# Side-chain replacements in a minibinder against a DUF424 domain-containing protein

The target was a DUF424 domain-containing protein from Methanomassiliicoccales.

Target sequence: MSDIRVKVHRRGGDVLIAACDSDLVGRKLMEGELRLEVSDEFYGGDRGNEEMLLNRLAMATMANLVGVNVCRIAAEHDFIDRECVMTIEGVPHAQMVRY

Starting binder sequence: NRKEFDTDYEAYKVKKAIESGELEEATDLSLKLAIYILAVDPDADVSEMERMMEEIIKIKDKDEKKEKLEEALELIIEGLNKIKKLGIKVTVIN

Predicted starting complex, target first:
């Protein structure tokens, strides 16, 4: 099984997908002014694979992605632009908005 | 041909909706911007903003709702300015 955590956050008409590589849950990343806590509350949803991640991203109005695997999968399927992927302590991080 | 998500324009739309008395539209737009801040700013604590928006949804008195929306917009603008200062690039798809 793929090693991914995916959580759905619904607010009004928006669907925010928070997803990360499973081994990142609980980490606190810091680089310059950037701070990222990979909290269980925000990212610690269902365990899943590439197929589940893609299904969630397809219905998402927004996404927050952390990790080598989730960012690669999302980029390969055109949910994120590789030029918009940043790193914090070497960990890829990206966001998507459906407009 | 890539579209941009212009947060300045989105905040302007909230302001205009408030000024014109379109308070349900202003509420919907404000919720979207609050979620945007949660999605993009990895350090955001949006709990105050979310509690405020939950209260605003329930307000029936138009003057009170307008005042609370103006307060929420100030917090939203602060969050959007932080995102711009951090230089975060967000992928926009349609």
């Amino acid at each position: 099984m793929s090693d991914i955590r995916v959580k759905v956050h619904r607010r009004g008409g928006d669907v925010l997908i928070a997803a990360c590589d499973s081994d990142l849950v609980g980490r606190k990343l810091m680089e310059g002014e950037l701070r990222l806590e990979v909290s269980d509350e925000f990212y610690g949803g269902d365990r899943g694979n590439e197929e589940m991640l893609l299904n969630r991203l397809a219905m998402a109005t927004m996404a927050n992605l952390v990790g080598v695997n989730v960012c690669r999968i999302a980029a390969e399927h055109d949910f994120i632009d590789r030029e918009c992927v940043m790193t914090i302590e070497g960990v890829p991080h990206a966001q998507m908005v459906r407009y | 041909n890539r579209k941009e998500f212009d947060t300045d324009y989105e905040a302007y739309k909230v302001k205009k909706a408030i000024e014109s008395g379109e308070l349900e539209e202003a509420t919907d737009l404000s919720l979207k911007l609050a979620i945007y801040i949660l999605a993009v700013d990895p350090d955001a604590d949006v709990s105050e903003m979310e509690r405020m928006m939950e209260e605003i949804i329930k307000i029936k008195d138009k003057d009170e709702k307008k005042e609370k929306l103006e307060e929420a917009l100030e917090l939203i603008i602060e969050g959007l300015n932080k995102i711009k200062k951090l230089g975060i690039k967000v992928t926009v798809i349609n």

All structures and binding effects described here were computed, and none was measured.

## Step 1: P42Q + N94H

In the starting binder, the first baseline, loop residue P42 rested on target L36, while the terminal N94 grazed target R98 and Y99. Replacing both was predicted to diminish binding, and neither change was kept.

Q42 reached target F42 as well as L36, and H94 lay against target Y99. Losing proline's rigidity may have outweighed these contacts, although the two replacements were not tested separately.

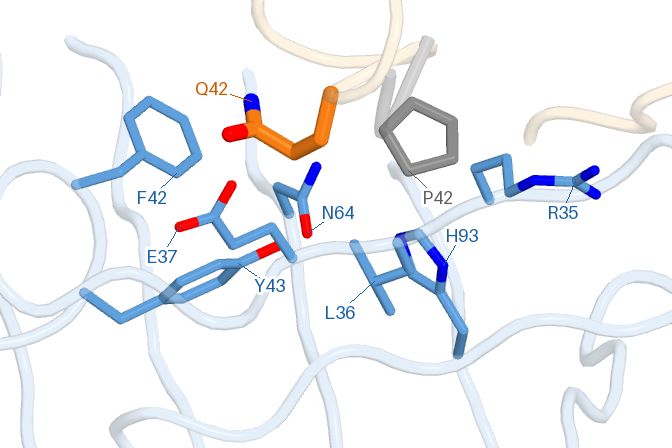
P42Q, with the old side chain in gray, the new one in orange and target residues, including L36 and F42, in blue. The close-ups each come from a single predicted structure, whose polar contacts are dashed; the text goes by what most predictions agree on, which may be fewer bonds.

## Step 2: E10K + A39L

The binder's E10, in helix 1, hydrogen-bonded to target Y99. Its A39, in helix 2, sat against target L16 and M62 and made a backbone hydrogen bond to target N64. The calculation disfavored this pair, so the baseline stood.

K10 had no stable partner. L39 added target A63, N64 and Q95 to its packing, but binder Y36 lost target M62 and binder L38 lost target L16. Crowding by leucine, the missing hydrogen bond to Y99, or both could have been responsible.

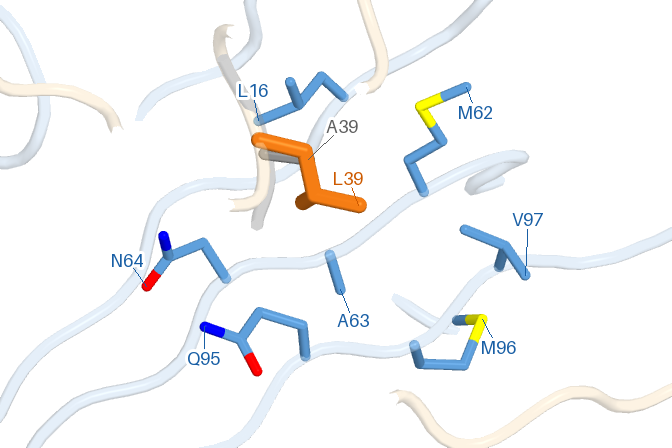
A39L among target L16, M62, A63, N64 and Q95.

## Step 3: V40L

V40, in binder helix 2, only brushed target Q95. Leucine brought a large predicted loss and was dropped.

L40 packed against Q95, and binder K82 ended up near the like-charged target R35. The longer side chain may have pushed the binder into a less comfortable position.

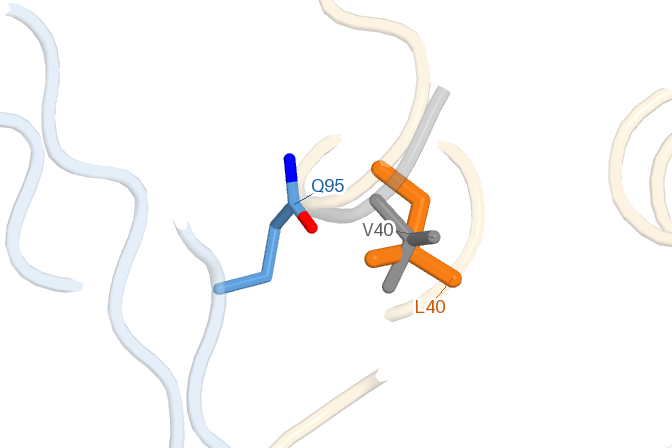
V40L beside target Q95.

## Step 4: D43Q

The binder's loop residue D43 made marginal contact with target R35. Glutamine was predicted to boost binding, and D43Q entered the baseline.

Q43 lay against target E37, while binder T91 gained contact with target M96. A longer, neutral side chain probably suited the acidic E37 better than a negatively charged aspartate did.

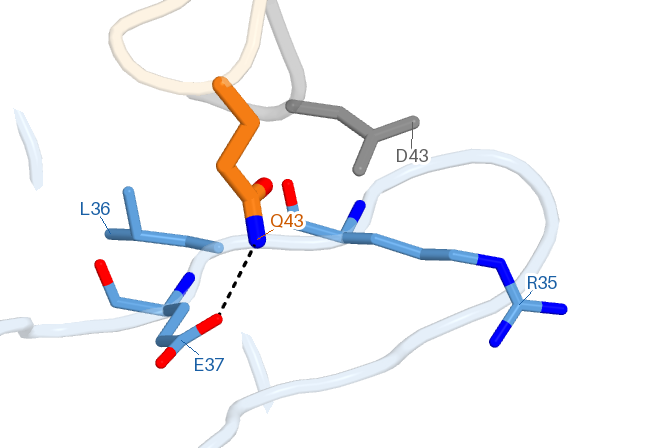
D43Q near target R35, L36 and E37.

## Step 5: K3G + K89G

Both lysines sat in binder loops, K3 without a lasting target contact and K89 against target C84. The double glycine variant was predicted to bind more weakly and was set aside.

G3 remained unengaged, G89 scarcely reached C84, and nearby binder T91 stopped packing against target D81 and M96. Glycine removes a side chain and loosens the backbone, which may have unsettled the approach to the binder's strand.

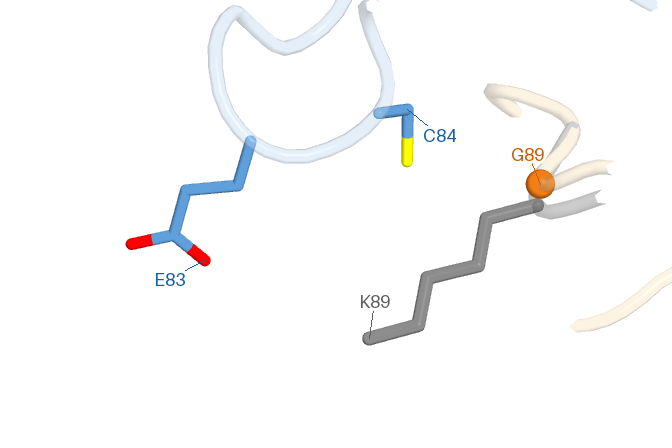
K89G next to target E83 and C84.

## Step 6: I35S + I88L

I35, in binder helix 2, touched target R11, D14, L16 and M62, and binder loop residue I88 touched target M86. The calculation strongly disfavored the combination, leaving the baseline unchanged.

L88 still met M86, but S35 no longer reached L16, and binder K32 lost target M62. A small, polar serine on a partly hydrophobic patch seemed the likelier cause, though I88L may have contributed.

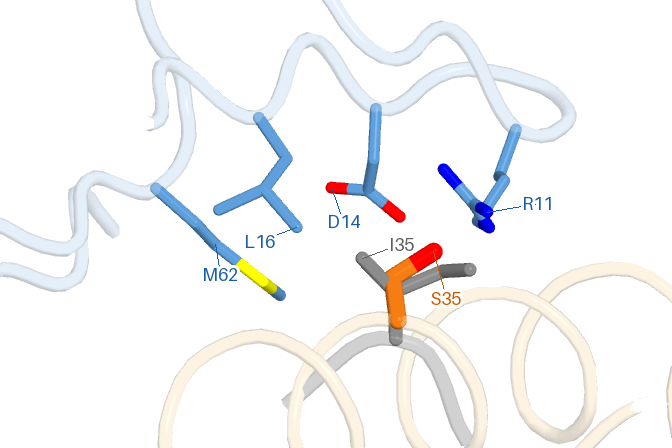
I35S with target R11, D14, L16 and M62.

## Step 7: Y36M

The binder's Y36, also in helix 2, covered target M62 and V97. Methionine was predicted to diminish binding sharply, so tyrosine stayed.

M36 retained only V97. Further along the helix, binder L38 and A39 both lost target L16, and L38 also lost target F42. The broad, rigid ring probably helped seat the helix in a way that a flexible chain could not.

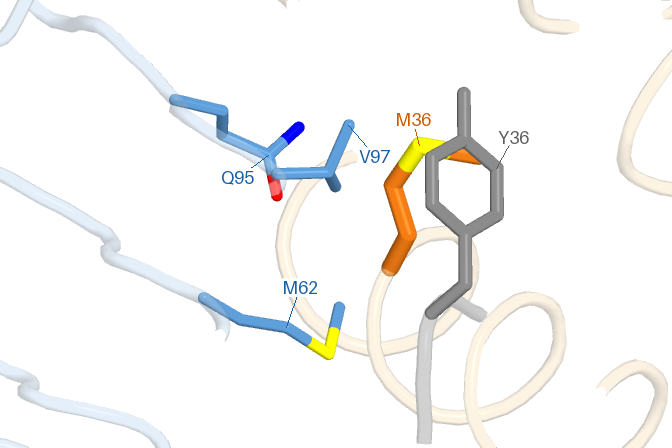
Y36M alongside target M62, Q95 and V97.

## Step 8: A34I

A34 belonged to binder helix 2 but had no persistent contact with the target. Isoleucine gave a predicted gain and joined D43Q in the baseline.

I34 did not engage the target either. Elsewhere, binder E4 gained a backbone hydrogen bond to target Y99, while binder L38 drew back from target L16 and F42. These contacts did not clearly explain the gain; better packing within the binder was one possibility.

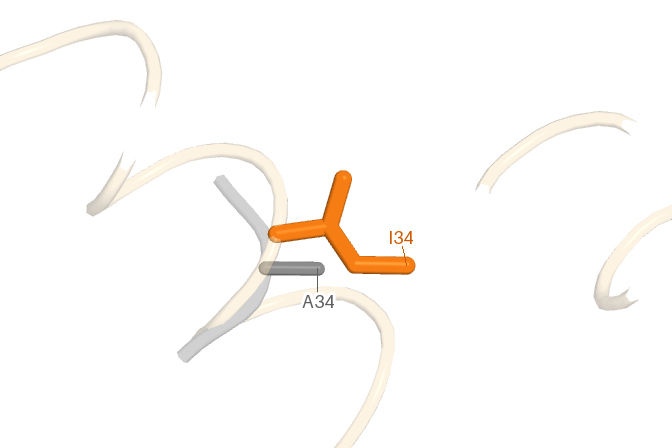
A34I, with no target residue close enough to be drawn.

## Step 9: P42R

In this baseline, the binder's loop residue P42 nestled against target L36 and F42. The arginine variant was predicted to bind far more weakly and was discarded.

R42 kept both partners, but hydrogen bonds from binder E4, V40 and Q43 to the target disappeared. Together with step 1, this suggested that proline held the loop in a useful shape that long polar residues did not preserve.

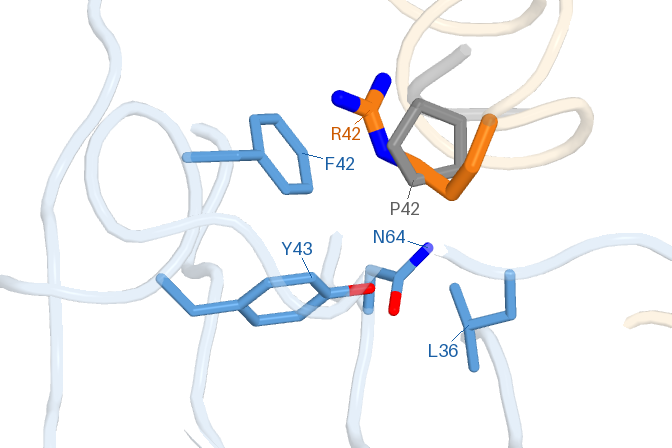
P42R near target L36, F42, Y43 and N64.

## Step 10: F5Y

F5, in the binder's N-terminal loop, leaned on target V97 and Y99. Tyrosine left predicted binding about the same, and the baseline kept phenylalanine.

Y5 had the same partners, although binder E4 lost its backbone hydrogen bond to Y99. The shared aromatic ring apparently did the packing, with no net benefit from the hydroxyl.

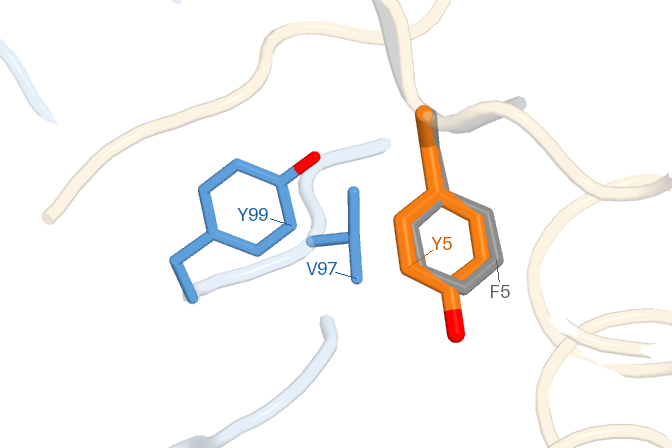
F5Y beside target V97 and Y99.

## Step 11: A39Y

The methyl group of A39, in binder helix 2, faced target L16 and M62. Tyrosine produced a large predicted loss and was not retained.

Y39 extended to target H9 and F42 and kept the backbone bond to target N64, but binder K32 and I35 stopped packing against target D14. As in step 2, a bigger residue gained contacts while its neighbors lost theirs, suggesting that the helix needed a small side chain here to sit close.

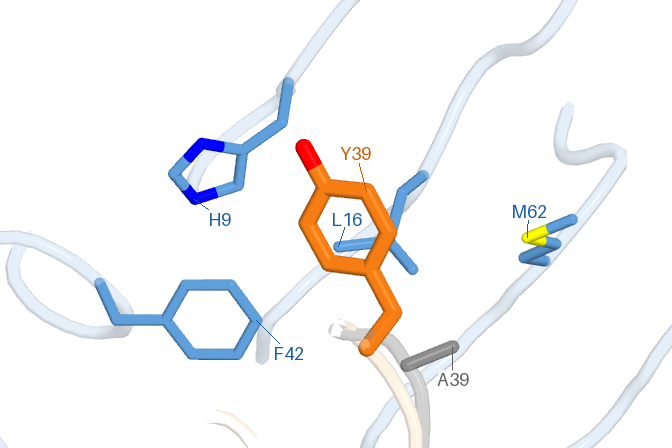
A39Y among target H9, L16, F42 and M62.

## Step 12: I35L + E50D

Binder I35 contacted target H9, R11, D14, L16 and M62, while E50, in binder helix 3, formed a salt bridge with target R11. The calculation favored the pair, and both replacements were carried forward.

L35 kept those partners and added target V15, and D50 preserved the salt bridge. Binder L31 also met target R11, and binder E10 hydrogen-bonded to target Y99, although binder K32 lost its salt bridge to target D14. Leucine's different branching may have fitted the target strand better, or the shorter acid may have repositioned R11; neither effect was isolated.

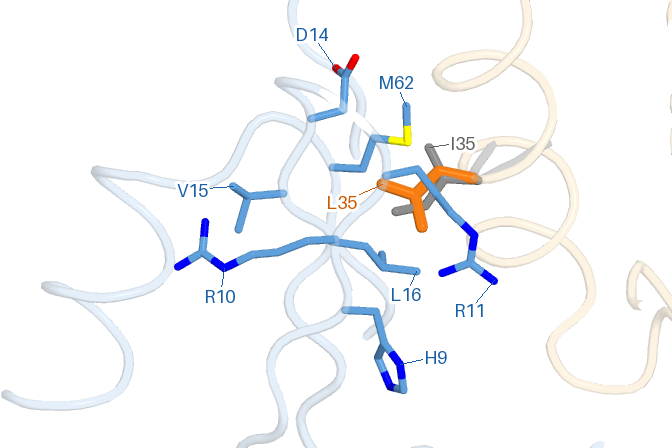
I35L with target H9, R11, D14, V15, L16 and M62.

## Step 13: V90F

V90, just before the binder's strand, lay across target Q95, M96 and V97. Phenylalanine was predicted to diminish binding, so valine remained.

F90 lost M96, as did binder T91, and binder K89 left target C84. The ring was probably too bulky for this segment to lie snugly against the target.

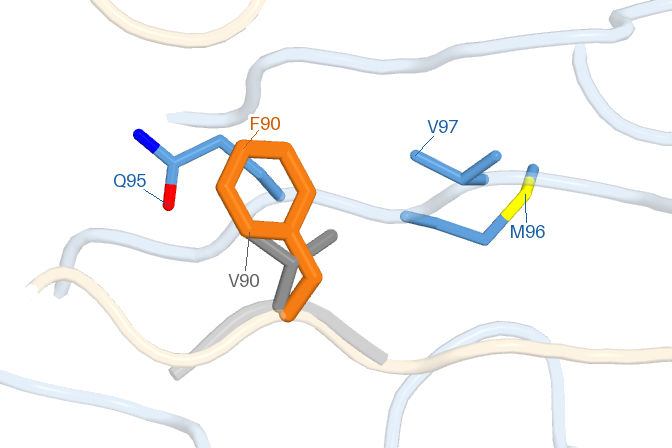
V90F alongside target Q95, M96 and V97.

## Step 14: E4F

The binder's loop residue E4 hydrogen-bonded through its backbone to target Y99. Phenylalanine was roughly neutral in the calculation and was not adopted.

F4 made the same bond. Because the contact used the main chain, it could plausibly survive this change of side chain.

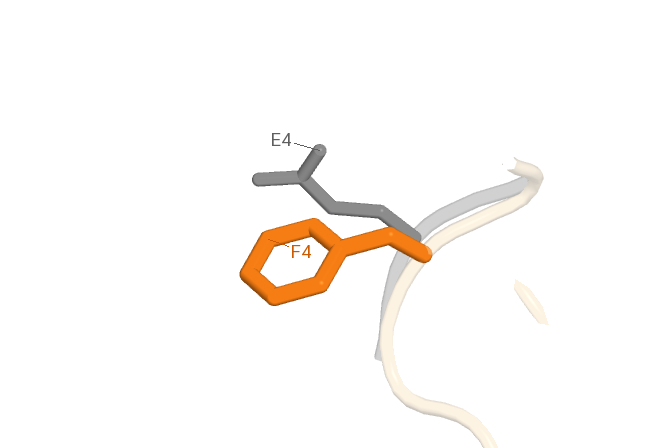
E4F, with no target residue within drawing range.

## Step 15: E4K + D50P

Binder E4 still had its backbone bond to target Y99, and binder D50 paired with target R11. With both replaced, the design was predicted to bind much more weakly, and the baseline held.

K4 and P50 only skimmed those partners. Binder L31 also lost target R11, and binder L35 lost target H9. Proline removed the salt bridge and may have distorted helix 3, but the charge reversal at position 4 could also have mattered.

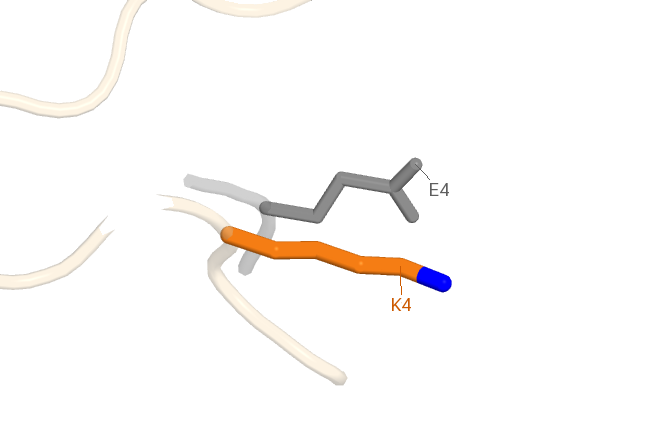
E4K, with no target residue near enough to appear.

## Step 16: L35F + L38A

In binder helix 2, L35 spanned target H9, R11, D14, V15, L16 and M62, whereas L38 lightly touched target R11, L16, F42 and N64. The result was a large predicted loss, and neither replacement was kept.

F35 traded target V15 for R10, A38 only grazed target F42, and binder K32 stopped packing against target D14 and M62 despite regaining its salt bridge. The ring may have overfilled its site, or alanine may have removed support beside it.

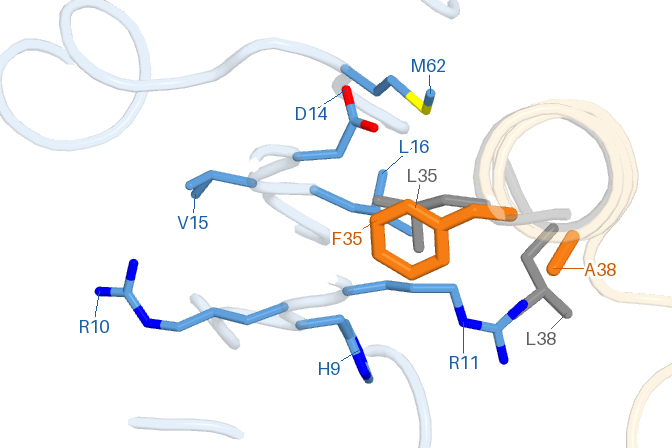
L35F + L38A with target H9, R10, R11, D14, V15, L16 and M62.

## The final design: A34I + I35L + D43Q + E50D

The baseline established in step 12 was the best design overall and was predicted to bind far more tightly than the start, with a confidently modelled interface.

Final binder sequence: NRKEFDTDYEAYKVKKAIESGELEEATDLSLKLILYILAVDPQADVSEMDRMMEEIIKIKDKDEKKEKLEEALELIIEGLNKIKKLGIKVTVIN

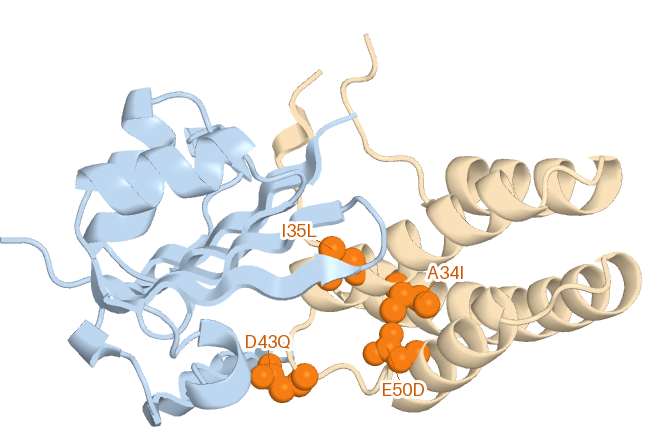
The whole final complex, with the target in pale blue, the binder in pale orange and side chains that differ from the start as orange spheres.

## What the predictions favored against this target

The predictions favored a binder whose helix 2 fitted closely over target L16, M62 and V97. That meant a medium-sized aliphatic residue at binder position 35, tyrosine at 36, alanine at 39 and valine at 40. Isoleucine was preferred to alanine at 34, even without a steady target contact.

Binder T91 and I93 formed a second anchor, pairing backbone to backbone with target Q95, V97 and Y99. A compact valine at binder position 90 suited the approach to this strand, and either phenylalanine or tyrosine at 5 covered target V97 and Y99. Around these anchors, the calculation favored proline at binder position 42, neutral glutamine at 43 beside target E37, and designs with an acid at 50 facing target R11.

The predictions argued against extra bulk at binder positions 39, 40 and 90, and against giving up the binder's Y36 or P42. Serine or phenylalanine at 35, glycine at 89 and proline at 50 also looked best avoided, though each was tested only alongside another replacement. Extra contacts from one side chain were a poor guide to predicted binding when its neighbors lost theirs.